# Reading a minibinder interface on a Methylomonas HNH protein

The surface this binder covers is pieced together from separate stretches of its target, an HNH domain-containing protein from Methylomonas. It takes in a basic helix near the N-terminus, a middle patch built around proline, serine and methionine, and a later helix lined with polar side chains.

Target sequence: MARARKSLVKPRLIAFNRQAGRCFYCEQPMWMNNLDEFASSHRLKPSQAMHLKCTGEHLQAHSEGGKADRTNIVAVCAYCNRLRHQRKEPPTPEDYKALVNRRLSQGKWYGLRL

The starting design, a helical minibinder of 70 residues: QDAEKAFKKVLEYAKEGKYSAKELVDFAVILIMSMDYEYSEELQKKAEEFYEKYKGNTVKFIEEFYKEYQ

Predicted complex (target, then binder):
Amino acid sequence: MARARKSLVKPRLIAFNRQAGRCFYCEQPMWMNNLDEFASSHRLKPSQAMHLKCTGEHLQAHSEGGKADRTNIVAVCAYCNRLRHQRKEPPTPEDYKALVNRRLSQGKWYGLRL
Amino acid sequence: QDAEKAFKKVLEYAKEGKYSAKELVDFAVILIMSMDYEYSEELQKKAEEFYEKYKGNTVKFIEEFYKEYQ
């Protein structure tokens, strides 16, 4: 059984700590390995907290003027990560961050501010 | 460790029987992402295929999907 997870563990943890445990896009808190404690402290159902799981994301290499390469990992909550990549043409990280923050301020994004 | 805890939680959600197909597929995908697999359209499609394969046996869906990536 493959252990492919190892390749992103260290960069994801470094990014998580660099970002003070907050998502690169929505800036909301994320959890790494303690779902129940996280959910309780934020008054979320465990199923709601699942979407705030910390994941790793490569910044898009070069597609929209970004300077990131394939090894530039940011920590992103699962909700933001999945929705960005469900789009037919995922926006640049900068455009997506602006979109997420706009939707969040309107109460139209997943998260603790709802 | 981290992945196993996430697996147990997603399995609990499947056993509760109160989540939609889309929600359970989402949880399954997030579970695999917690194992440091990157999100991709292929991962999403695989999760949807596994869900259909087990035809609403959501517990077996989660168990078999997790095994695929262990």
């Amino acid at each position: 059984m493959a252990r492919a997870r190892k390749s992103l563990v260290k960069p994801r943890l470094i990014a998580f700590n660099r970002q003070a445990g907050r998502c690169f896009y929505c800036e909301q808190p994320m959890w790494m390995n303690n779902l129940d404690e996280f959910a309780s402290s934020h008054r979320l159902k465990p199923s709601q907290a699942m979407h705030l799981k910390c994941t790793g994301e490569h910044l898009q290499a070069h597609s929209e003027g970004g300077k990131a390469d394939r090894t530039n990992i940011v920590a992103v909550c699962a909700y933001c990560n999945r929705l960005r990549h469900q789009r037919k043409e995922p926006p640049t990280p900068e455009d997506y961050k602006a979109l997420v923050n706009r939707r969040l301020s309107q109460g139209k994004w997943y998260g603790l501010r709802l | 460790q981290d992945a196993e805890k996430a697996f147990k939680k997603v399995l609990e959600y499947a056993k509760e029987g109160k989540y939609s197909a889309k929600e359970l597929v989402d949880f399954a995908v997030i579970l695999i992402m917690s194992m440091d697999y990157e999100y991709s359209e292929e991962l999403q499609k695989k999760a949807e295929e596994f869900y259909e394969k087990y035809k609403g046996n959501t517990v077996k869906f989660i168990e078999e999907f997790y095994k695929e990536y262990q």

All structures and binding effects here are computed, and none has been tested at the bench. Each mutant is built on the current lead, the best design so far, and compared with it. Substitutions always refer to the binder.

## The second helix and its neighboring loops

Would M33H help or hurt the interaction with the target? It is predicted to hurt. M33, on the binder's second helix, rests against target T55, N81 and R82, and with histidine no reliable binding pose emerges. A rigid, polar ring may fit poorly where flexible methionine lies.

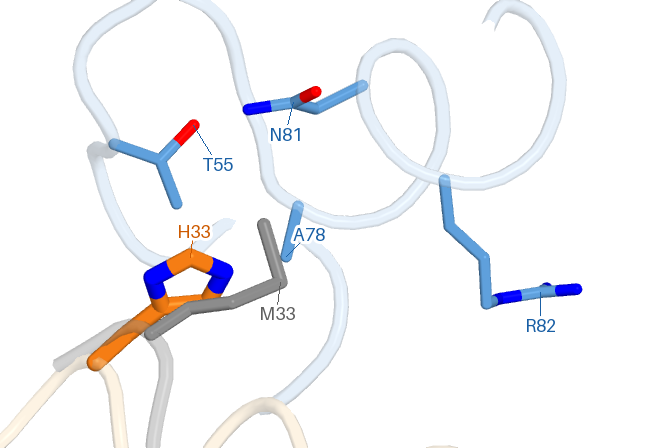
M33H beside target T55, A78, N81 and R82, with the old side chain gray, the new one orange and target residues blue. In every panel, a dashed line is a polar contact in that particular model; the description keeps to bonds found in a majority of the models.

Do M33W and D36E together improve recognition of the target? No, predicted recognition worsens. Binder D36, in the loop after the second helix, touches target L8 and V9 and forms a salt bridge with R12. The mutant cannot be placed with confidence. Another ring at position 33 is a plausible cause, but the longer acid could contribute.

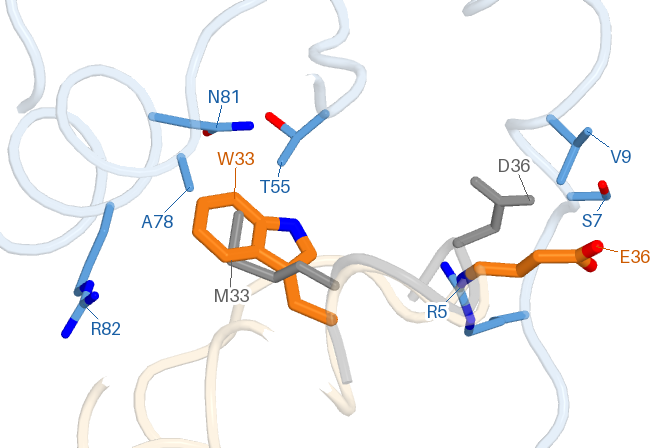
M33W and D36E with target R5, S7, V9, T55, A78, N81 and R82.

Does pairing Y19K with D36I strengthen or weaken the complex? It weakens the modeled complex. The binder's loop tyrosine leans on target S47, which lysine only grazes. Isoleucine keeps contact with target L8 and V9 but cannot pair with R12. Either loss could matter.

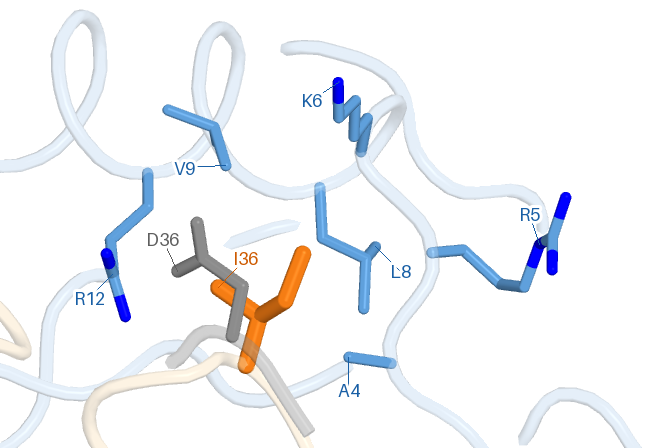
D36I near target A4, R5, K6, L8, V9 and R12.

Does I30L leave the target bound more firmly than the current lead does? No, less firmly, by prediction. I30 reaches from the second helix into target M50, H51, K53 and A78, while leucine yields no dependable pose. Since the two are isomers, shape seems to matter here beyond hydrophobicity.

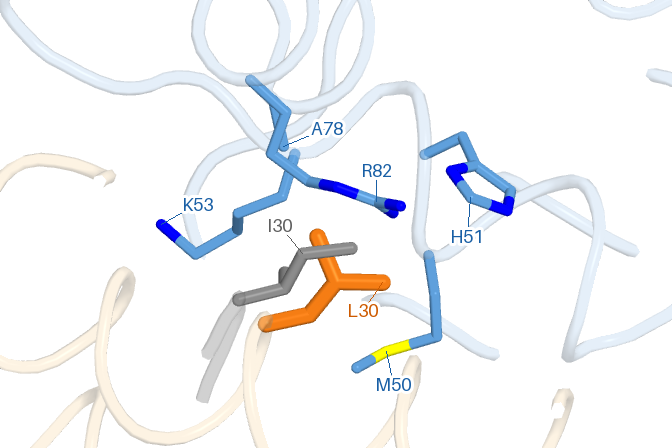
I30L among target M50, H51, K53, A78 and R82.

## Around the rim and across the center

Would Y37L help or hurt? Neither, really, in the prediction. Binder loop residue Y37 lies against target A4, and leucine finds no lasting partner, which suggests this contact contributes little. The lead keeps its tyrosine.

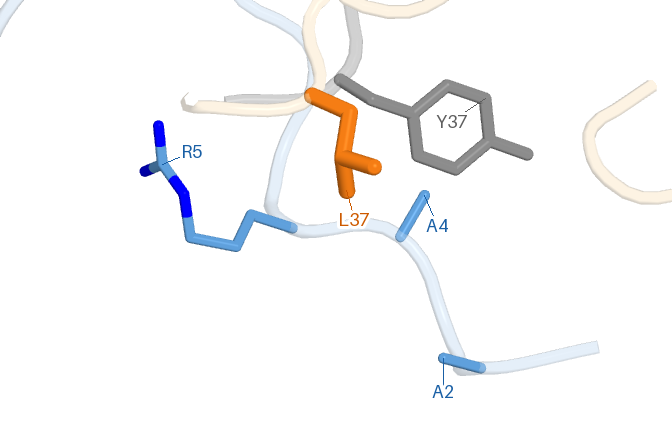
Y37L next to target A2, A4 and R5.

Do M35E and E38A confer better recognition? No, computed recognition is about the same. At the end of the second helix, M35 has no steady partner, and glutamate merely brushes target A4 and R5. Alanine removes the loop's hydrogen bond to target H58, while binder D2 gains one to target N33, possibly compensating. Neither substitution is kept.

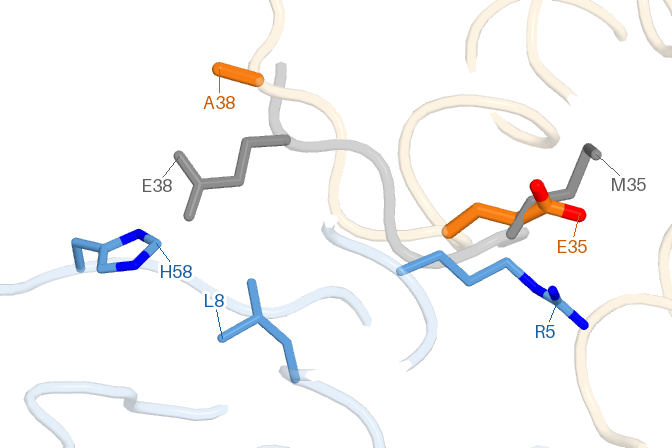
M35E and E38A with target R5, L8 and H58.

Do F27Y and Y39F strengthen or weaken the complex? They are predicted to do neither. On the second helix, Y27 adds target H51 to phenylalanine's contacts with S47 and M50. In the loop, F39 retains target R82 and H85 but loses Q86. Both rings survive, perhaps explaining the tie, and the lead is unchanged.

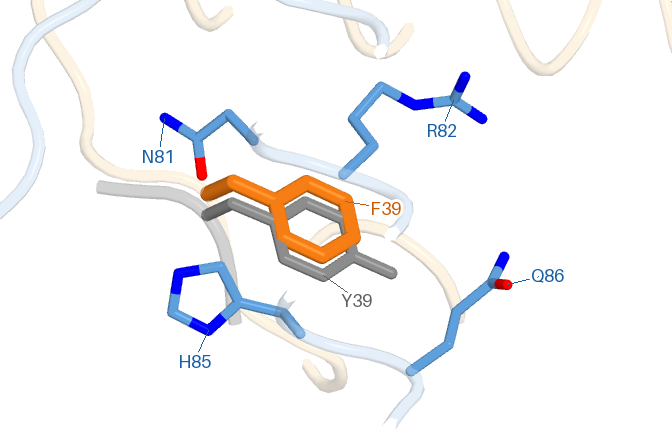
Y39F against target N81, R82, H85 and Q86.

Is the target held more firmly with S34K? No, the predicted hold is far weaker. This small second-helix serine sits against target K53, and the mutant has no convincing pose. A lysine would probably crowd the site and bring positive charges together.

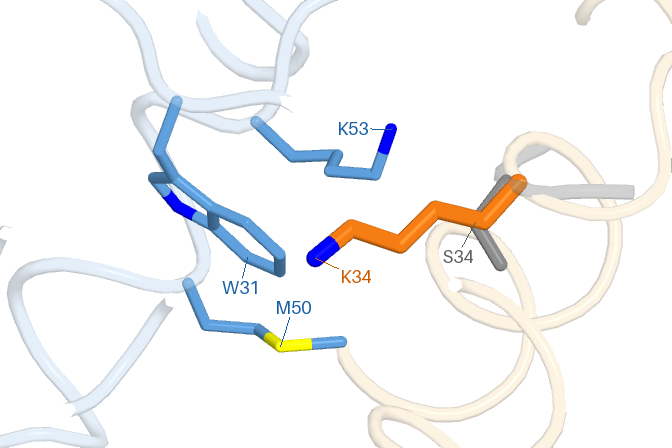
S34K laid onto the earlier design's pose, with target W31, M50 and K53.

Would I30W plus M35Q help or hurt? The pair is expected to hurt, and its placement on the target is uncertain. I30 nestles among target M50, H51, K53 and A78, whereas M35 makes no stable contact. Tryptophan's bulk is therefore the likelier cause, though this mutant cannot separate the two.

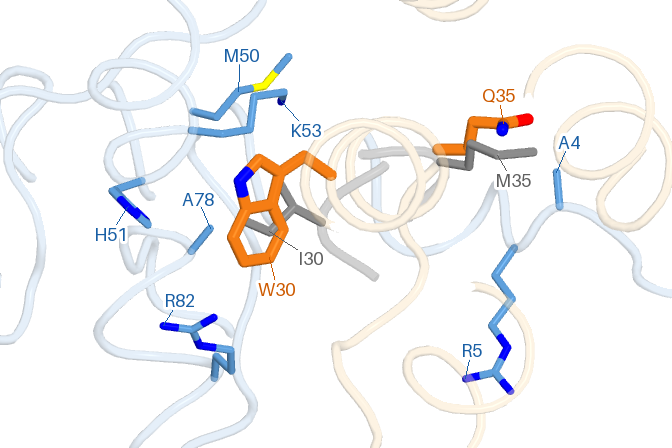
I30W and M35Q with target A4, R5, M50, H51, K53, A78 and R82.

Does Y69E improve recognition? No, modeled recognition is essentially unaffected. Neither side chain at this fourth-helix position engages the target consistently, and the starting design remains the lead.

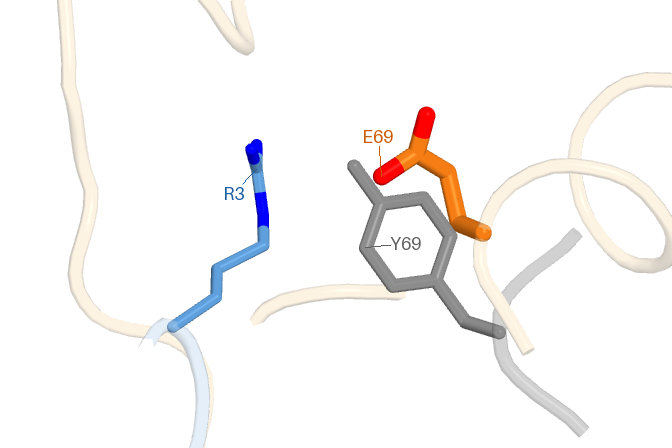
Y69E shown with target R3.

## The loop between the second and third helices

Does D36G strengthen or weaken the complex? It greatly strengthens the predicted complex, and this mutant becomes the lead. Aspartate's packing and its salt bridge to target R12 give way to a hydrogen bond between the backbones of G36 and target L8. Binder M33 gains a backbone hydrogen bond to target R12 and binder Y37 meets target R5, although binder Q44 loses its bond to target R82. Glycine's small size and flexibility may let the main chain settle closer.

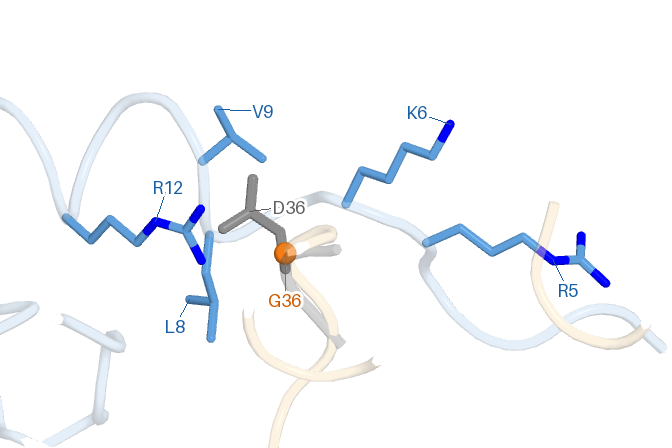
D36G beside target R5, K6, L8, V9 and R12.

What about G36W: is the target bound more firmly than by the current lead? No, less firmly in the model. Tryptophan lies on target R5 and V9, but the bond to target L8 disappears, as does binder M33's to target R12. Farther off, binder Y13 shifts its contacts toward target L35. Bulk plausibly props the loop away.

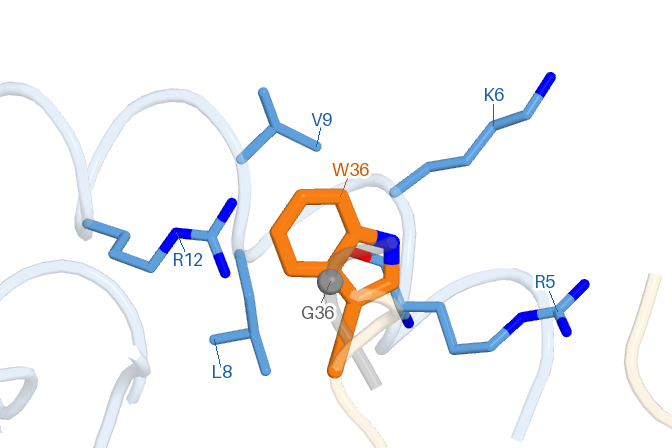
G36W beside target R5, K6, L8, V9 and R12.

Would Y39I help or hurt? It is predicted to hurt badly. Tyrosine covers target R82, H85 and Q86, while isoleucine touches N81, R82 and H85. Binder Y13 also loses its hydrogen bond to target P46 and its packing on S47. Given the earlier tie for the mutant carrying F39, a flat ring may suit this arginine and histidine surface better than a branched chain.

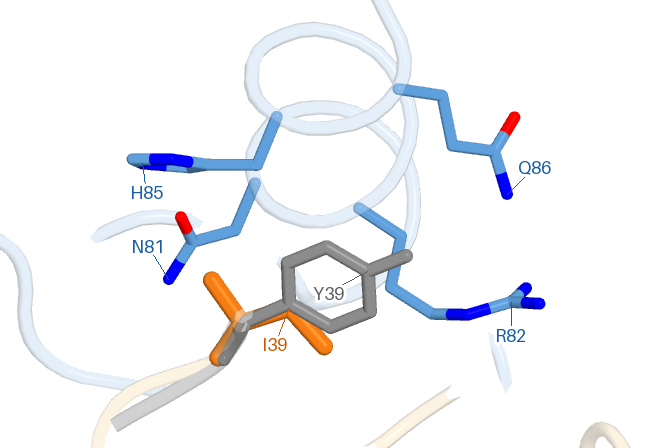
Y39I against target N81, R82, H85 and Q86.

## The helical face

Does Y13F confer improved recognition? Yes, predicted recognition improves, and F13 joins G36 in the lead. On the first helix, phenylalanine preserves the packing against target P46, S47 and M50 but gives up tyrosine's hydrogen bonds to the target backbone. The contacts alone do not explain the gain. Perhaps stripping water from the hydroxyl costs more than those bonds repay.

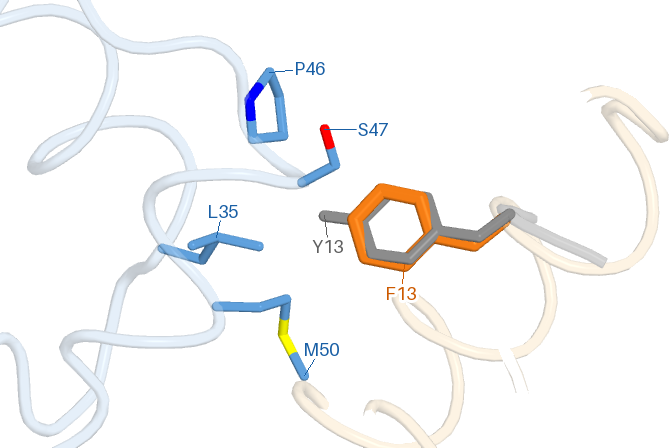
Y13F with target L35, P46, S47 and M50.

Do I30N and Y37R strengthen or weaken the complex? They weaken it in the model, and the binder docks differently. N30 leaves isoleucine's site to touch target L13 and M32 and hydrogen bond with N33. R37 loses tyrosine's contacts, which in this lead are target R3 and R5. Losing a hydrophobic anchor could explain the move, but neither substitution is isolated.

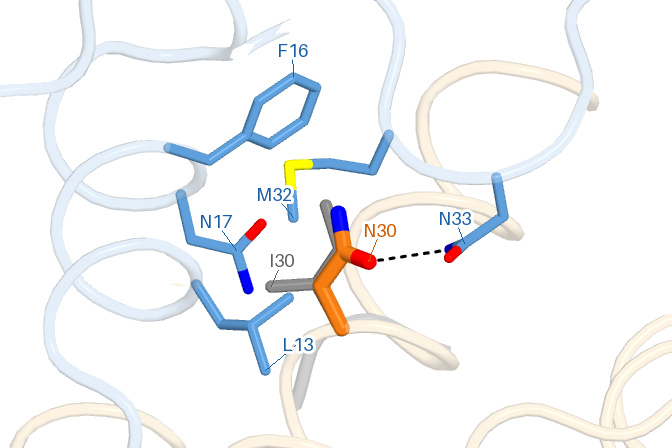
I30N, with the old binder laid onto the new pose, near target L13, F16, N17, M32 and N33.

Does D26W give a firmer grip on the target? No, the computed grip is about as firm, so aspartate stays. This second-helix position trades its salt bridge with target R82 for a hydrogen bond to H51, packing on A78 as well as R82. Binder D2 gains a salt bridge to target R12, while binder I30 and M33 shed some packing. The changes may cancel.

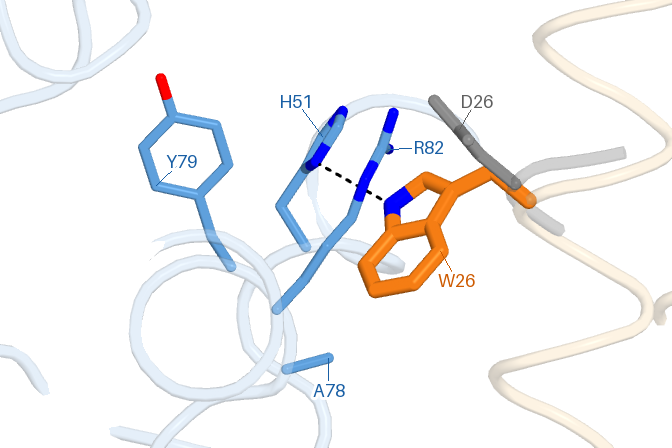
D26W among target H51, A78, Y79 and R82.

Would A6L with E41P help or hurt? Together they are predicted to help, and both are kept. On the first helix, leucine reaches target W31 and M50, where alanine has no regular contact, and binder K9 picks up target P46. Position 41 only skims target H85 either way. Leucine may fill a hydrophobic gap and proline may steady the start of the third helix, but their shares are unknown.

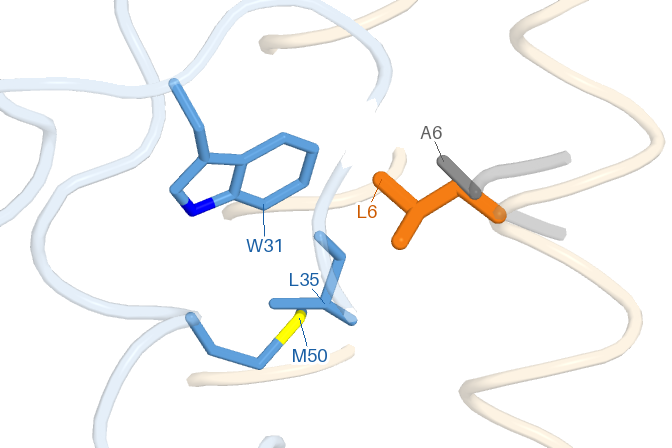
A6L facing target W31, L35 and M50.

## The whole interface

The best design combines A6L, Y13F, D36G and E41P, and its predicted binding is far better than the starting design's, with a confidently modeled interface.

Its sequence: QDAEKLFKKVLEFAKEGKYSAKELVDFAVILIMSMGYEYSPELQKKAEEFYEKYKGNTVKFIEEFYKEYQ

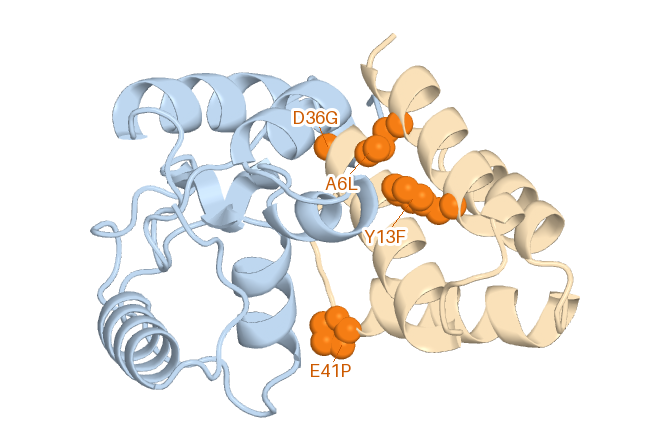
The whole final complex, with the target pale blue, the binder pale orange and side chains that differ from the start as orange spheres.

The predictions favor a closely fitted center: binder I30 against target M50, H51, K53 and A78, flexible M33 beside it, and a small residue at 34 facing target K53. Around that center, they favor phenylalanine at binder position 13 and an aromatic ring at 39 over target R82 and H85. Binder L6, tried only alongside P41, extends the hydrophobic face to target W31. Where the binder's loop meets the target's N-terminal helix, glycine at 36 is preferred even over a salt bridge.

Binder positions 26, 37 and 69 each tolerate the single substitution tried. The predictions argue against reshaping I30, placing rings at 33, adding lysine at 34, putting bulk at 36, or exchanging the ring at 39 for a branched side chain.